The target was a DUF5615 domain-containing protein from Candidatus Roizmanbacteria: MKFLVDENIPHSLIAFFIEKNYEILDVKNSKYHQANDEELSDLSVKENYIIITFDKDFLGIKKKQKQLRCIILNLSTLDVDYLKSYLEILFKKHKNILEKNNFLIFCKRDELVVF

The starting binder was a 126-residue nanobody: QVQLQESGGGLVQAGGSLRLSCAASGGTLSRYNVAWFRQAPGKAREFAAGITRTGGSTDYEDSVKGRFTISRDNAKNTMYLQMNSLKPEDTAVYYCAAVQLEGNVLVLNKDFYDYWGKGTQVTVSS

Predicted complex (target, then binder):
Amino acid sequence: MKFLVDENIPHSLIAFFIEKNYEILDVKNSKYHQANDEELSDLSVKENYIIITFDKDFLGIKKKQKQLRCIILNLSTLDVDYLKSYLEILFKKHKNILEKNNFLIFCKRDELVVF
Amino acid sequence: QVQLQESGGGLVQAGGSLRLSCAASGGTLSRYNVAWFRQAPGKAREFAAGITRTGGSTDYEDSVKGRFTISRDNAKNTMYLQMNSLKPEDTAVYYCAAVQLEGNVLVLNKDFYDYWGKGTQVTVSS
């Protein structure tokens, strides 16, 4: 799986993706650092990335770009150990969702909403 | 594996109420995330209401919030959609759908559902 991590994701969380041998585009440290959400959405569909973000505006983008693959972390925390544990469980339990051609997973502490 | 059958559709005047039922057979509905979808004439099949496998959470399409209530009765192996204050724009074929996913998941995306009923027509006259 290939991931696109937007600028608001803690840099220390990047280590999780590297440790798991996932390909990652760290937007903050790339040529796309000035891209808006629609540009990132277009890139992710074109290059087959899953977007990881805190930004709920991707819910609106999903309505326009149905092929979008996105995970919104709505967890009200920047605690990296919590976020790593959450993502580990998500990837283990919901691999079948992540393998789909299009999805948006809205992550809450005790619930997922899949668009 | 599981088979779903809708009932309770029909013709109703605007402002009226209907209760749709989705009876499951060949499987235990409590193992499934379940939802109602609807398809208005000339439109795509769209999410209307969903309930988690555990029953802890529900979600509704914005246009039906406050008017529709999804519920499940595991003892009867049946899911329900109570529809109140019906409007002509609620006219559609209503489908129940089920998918088995781990954890507490609400699924609004129709492409994730493995099992579908045949649909029941709801017509709301003005």

Numbering runs sequentially along each chain, without an antibody scheme. The site comprised the target's strand E111 to F115 and a neighbouring helix and loop, K93 to N102. The binder's CDR3 lay along the strand, with N104, L106, L108 and N109 making backbone hydrogen bonds to target L112 and V114. All structures and outcomes here were computed by a model, not measured at the bench. Each variant carried mutations in the binder and was compared with the parent sequence, the best design up to that point.

The first variant, F112Q, replaced a CDR3 ring that rested against target I97, K100, F103 and V114. Predicted affinity was higher, and this became the parent sequence. Glutamine kept all but the F103 contact and added hydrogen bonds involving target I97, K100 and N102. Binder D111 also gained a hydrogen bond to target N102, and binder D114 a salt bridge to target K100. The loop's exposed backbone probably favors a polar partner.

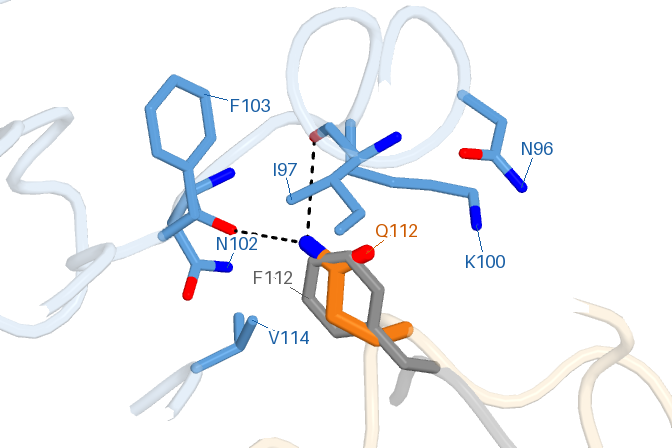
F112Q beside target I97, K100, N102 and V114, with the old side chain gray, the new one orange and target residues blue. Dashes in these pictures mark polar contacts in a single prediction; the description keeps to bonds found in a majority of the models.

Next came V105A with N109D. The valine touched target L112, while the asparagine hydrogen-bonded to target N102, V114 and F115. The pair was expected to hurt badly. Alanine still reached L112, but aspartate kept only the V114 backbone bond of that network. It cannot donate side-chain hydrogen bonds, a plausible cause, though V105A may have contributed.

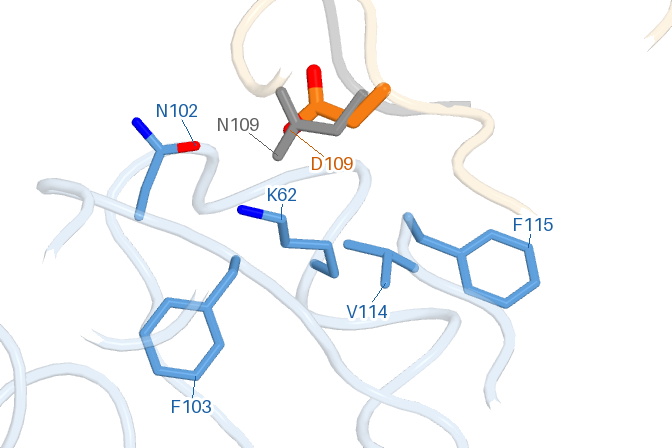
N109D near target N102, V114 and F115.

N109F changed the same asparagine alone, putting a ring in place of the amide that linked target N102 and F115. By the model, this variant was far less likely to bind. No reliable bound arrangement emerged, so a poor fit in this polar spot is only an inference.

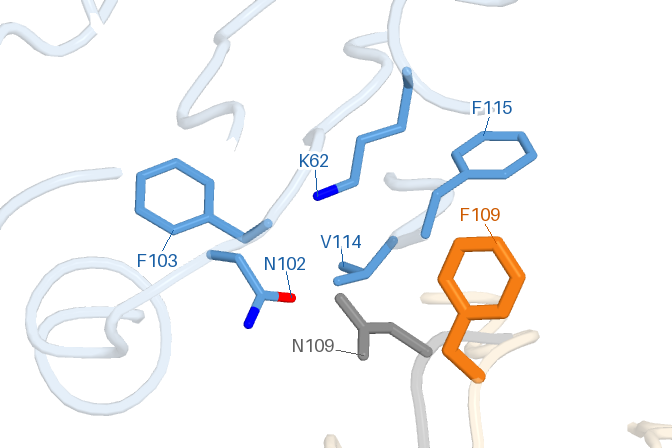
N109F with target N102, V114 and F115.

Another variant combined N109S at that position with L108F, whose leucine lay against target F115. Predicted affinity was much lower. The new ring touched target V113 and F115, but serine made none of the asparagine's hydrogen bonds, and binder Q112 lost two of its own. Serine may be too short, although this pair could not separate the two effects.

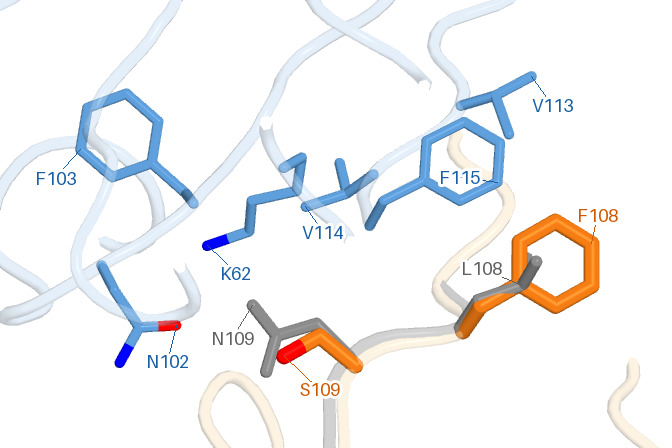
L108F and N109S alongside target N102, V113 and F115.

N104G removed a side chain that touched target E111 and hydrogen-bonded to the target D110 backbone, while Q112F restored the original ring beside the target's loop. Together they were predicted to be very harmful. Glycine kept only its backbone bond to target L112, and the polar contacts gained with glutamine disappeared. The reversal probably explains some of the loss, and glycine's flexibility may have added to it.

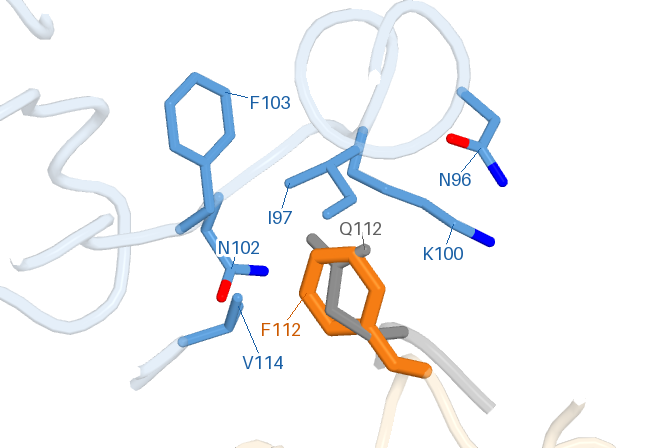
Q112F among target I97, K100, F103 and V114.

S57D altered a CDR2 serine hydrogen-bonded to target E111, and L106R replaced a leucine resting on target V113. The model rated this variant more likely to bind, and it became the parent sequence. Arginine preserved the backbone pairing and the V113 contact while forming a salt bridge with E111. That bridge may have outweighed two unfavorable pairings: binder D57 near target E111, and binder R106 near target K108.

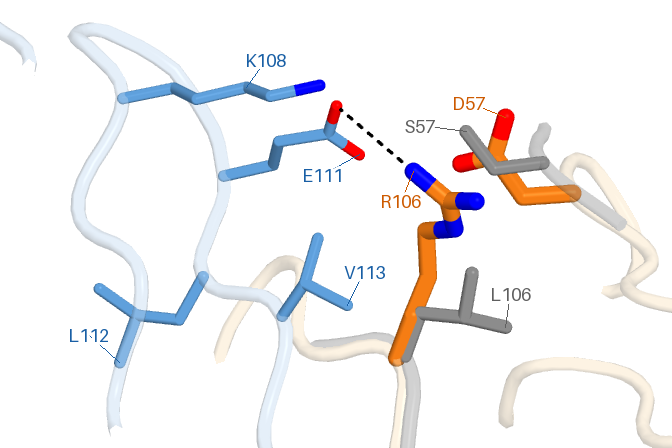
S57D and L106R around target K108, E111 and V113.

N109Y returned to the asparagine bonded to target N102, V114 and F115. Predicted affinity fell steeply, and the model could not settle on a complex. As with phenylalanine, the ring was probably too bulky, even with a hydroxyl.

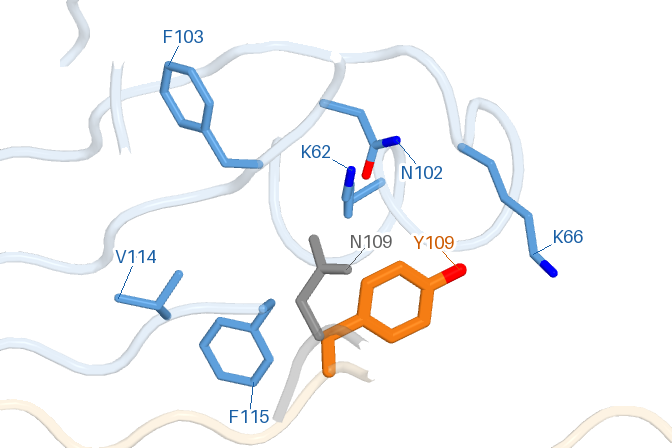
N109Y close to target N102, V114 and F115.

N104E placed an acid where asparagine had contacted target D110 and E111. It was predicted to be harmless but no improvement, so the parent sequence stayed. Only the backbone bond to target L112 remained, suggesting that the asparagine's side-chain contacts were dispensable.

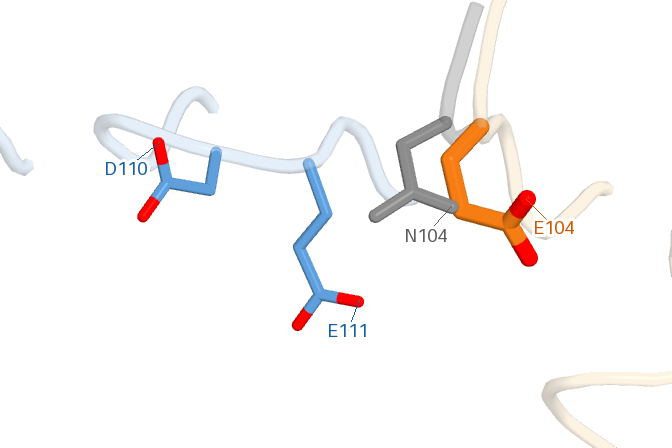
N104E next to target D110 and E111.

E102Q changed a glutamate that grazed target H94, and N104Y replaced the asparagine beside target D110 and E111. This variant was expected to bind far more weakly. Glutamine only brushed target K93 and H94, while tyrosine retained the E111 contact and L112 pairing but lost the D110 bond. N104E had lost that bond without penalty, so the contacts do not explain the result.

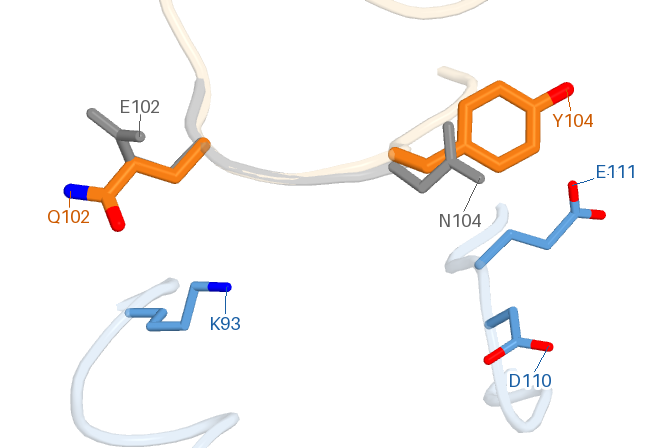
E102Q and N104Y with target K93, D110 and E111.

N109S was then paired with D111N, changing two residues that both hydrogen-bonded to target N102. Predicted affinity was lower. Binder N111 held N102 through both side chain and backbone, but serine again merely touched target F115, and binder Q112 lost its bond to N102. The missing amide at 109 was the likelier cause, though it was not isolated.

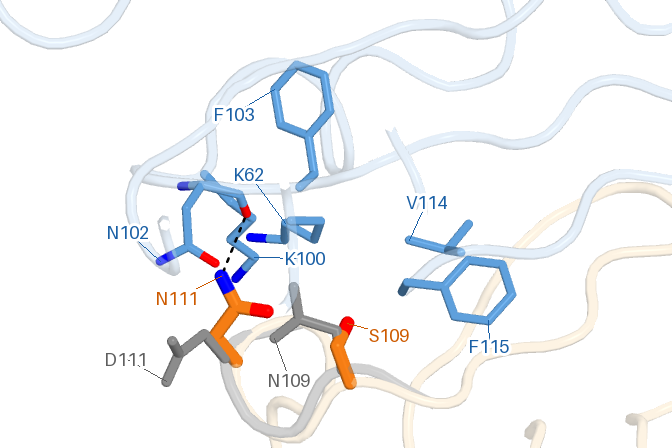
N109S and D111N near target K100, N102 and F115.

R106L undid the arginine that bridged to target E111, and L108V shortened a residue then making only a backbone bond to target V114. The combination was predicted to be harmful, and it was dropped. Backbone pairing survived and valine touched target F115, but the salt bridge vanished while binder D57 remained. This fits a useful role for arginine without excluding a cost from valine.

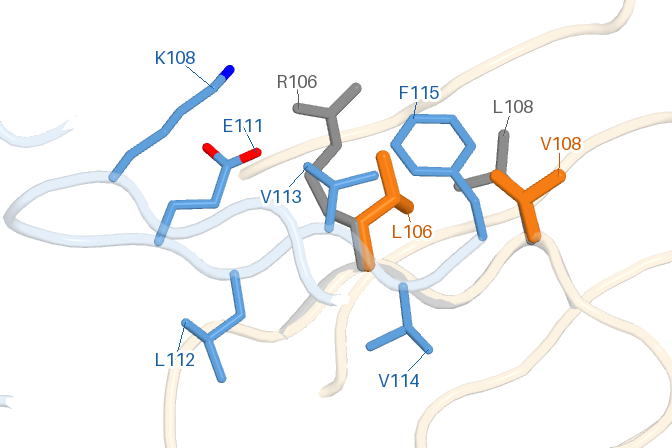
R106L and L108V along target E111, V113 and F115.

N104S and D111G trimmed side chains hydrogen-bonded to target D110 and N102, respectively. By the model, binding became less likely. Serine lost the D110 bond, glycine only skimmed target K100, and binder Q112 also let go of N102. Given the tolerance for N104E, the thinner network around N102 seems the better explanation.

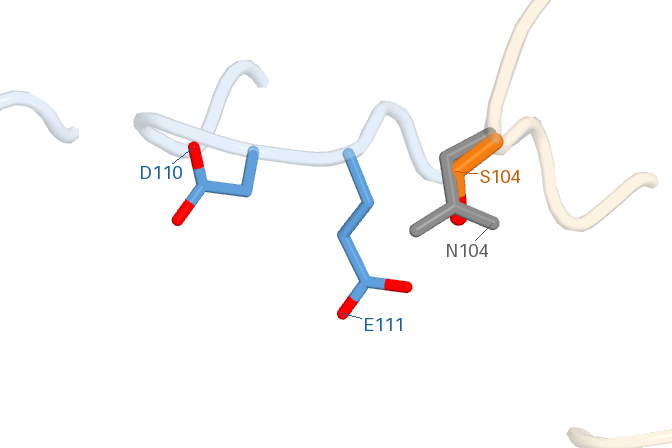
N104S beside target D110 and E111.

D57T removed the acid near target E111, and L108F enlarged the leucine backbone-bonded to target V114. The pair was expected to help and was adopted as the parent sequence. Threonine made no lasting contact, phenylalanine covered target V113 and F115, and binder V107 gained contact with target V114. Reduced repulsion, fuller packing or both could account for the gain. It also points to N109S as the likelier problem in the earlier L108F variant.

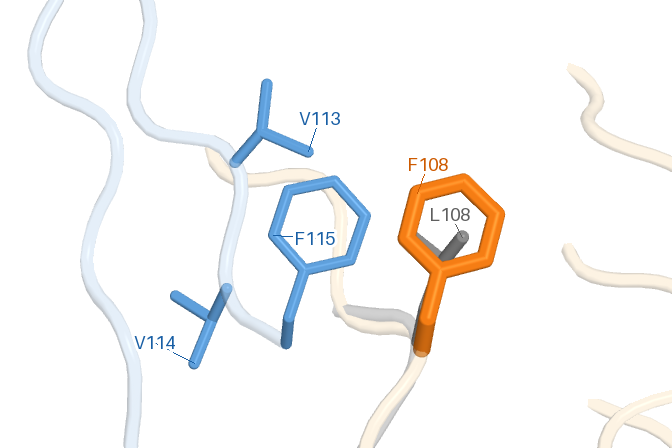
L108F against target V113, V114 and F115.

E102Y replaced a glutamate in faint contact with target K93 and H94. Predicted affinity was essentially unchanged, and the mutation was not kept. Tyrosine settled against both residues, but extra contact with this helix apparently added little.

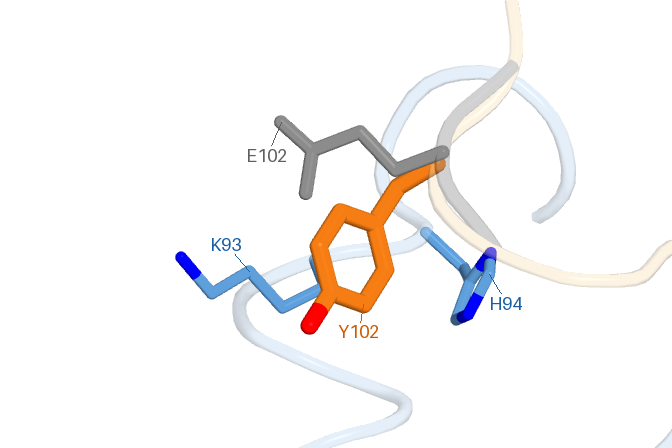
E102Y by target K93 and H94.

D114Y exchanged the aspartate that formed a salt bridge with target K100. It was expected to hurt. Tyrosine lay against the lysine without pairing its charge, binder L101 lost contact with target N96, and binder Q112 lost its bond to target N102. The salt bridge probably helped hold this patch together.

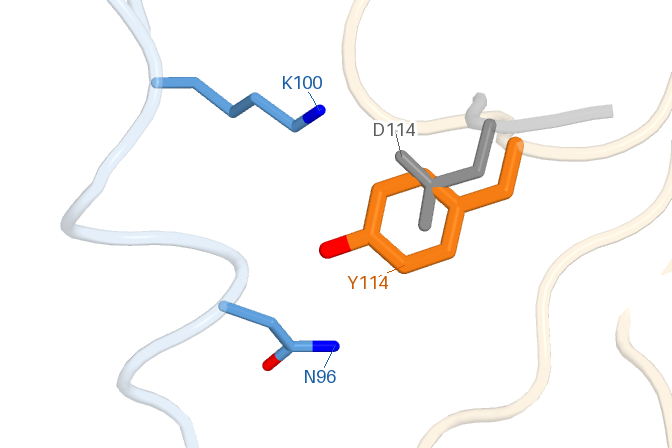
D114Y near target N96 and K100.

The best design carried S57T, L106R, L108F and F112Q. Its interface was modelled with confidence, and its predicted affinity was far higher than the starting binder's.

Its sequence was: QVQLQESGGGLVQAGGSLRLSCAASGGTLSRYNVAWFRQAPGKAREFAAGITRTGGTTDYEDSVKGRFTISRDNAKNTMYLQMNSLKPEDTAVYYCAAVQLEGNVRVFNKDQYDYWGKGTQVTVSS

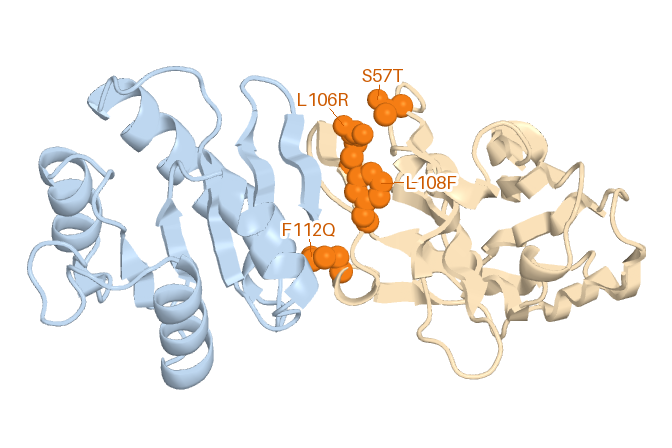
The final complex, with the target pale blue, the binder pale orange and side chains that differ from the start as orange spheres.

For this target, the predictions favor a CDR3 that pairs its backbone with target L112 and V114. Along that strand, the best design offered arginine at binder 106 for target E111 and an aromatic ring at 108 for target V113 and F115, though neither was tested alone. Around target K100 and N102, the model preferred polar residues: asparagine at binder 109, glutamine at 112, and aspartate at 114 and probably 111. Binder 102 and 104 each tolerated a substitution without benefit. The predictions argue against rings at 112 or 114, possibly against an acid at 57, and most consistently against replacing N109, since every variant that did so fared worse.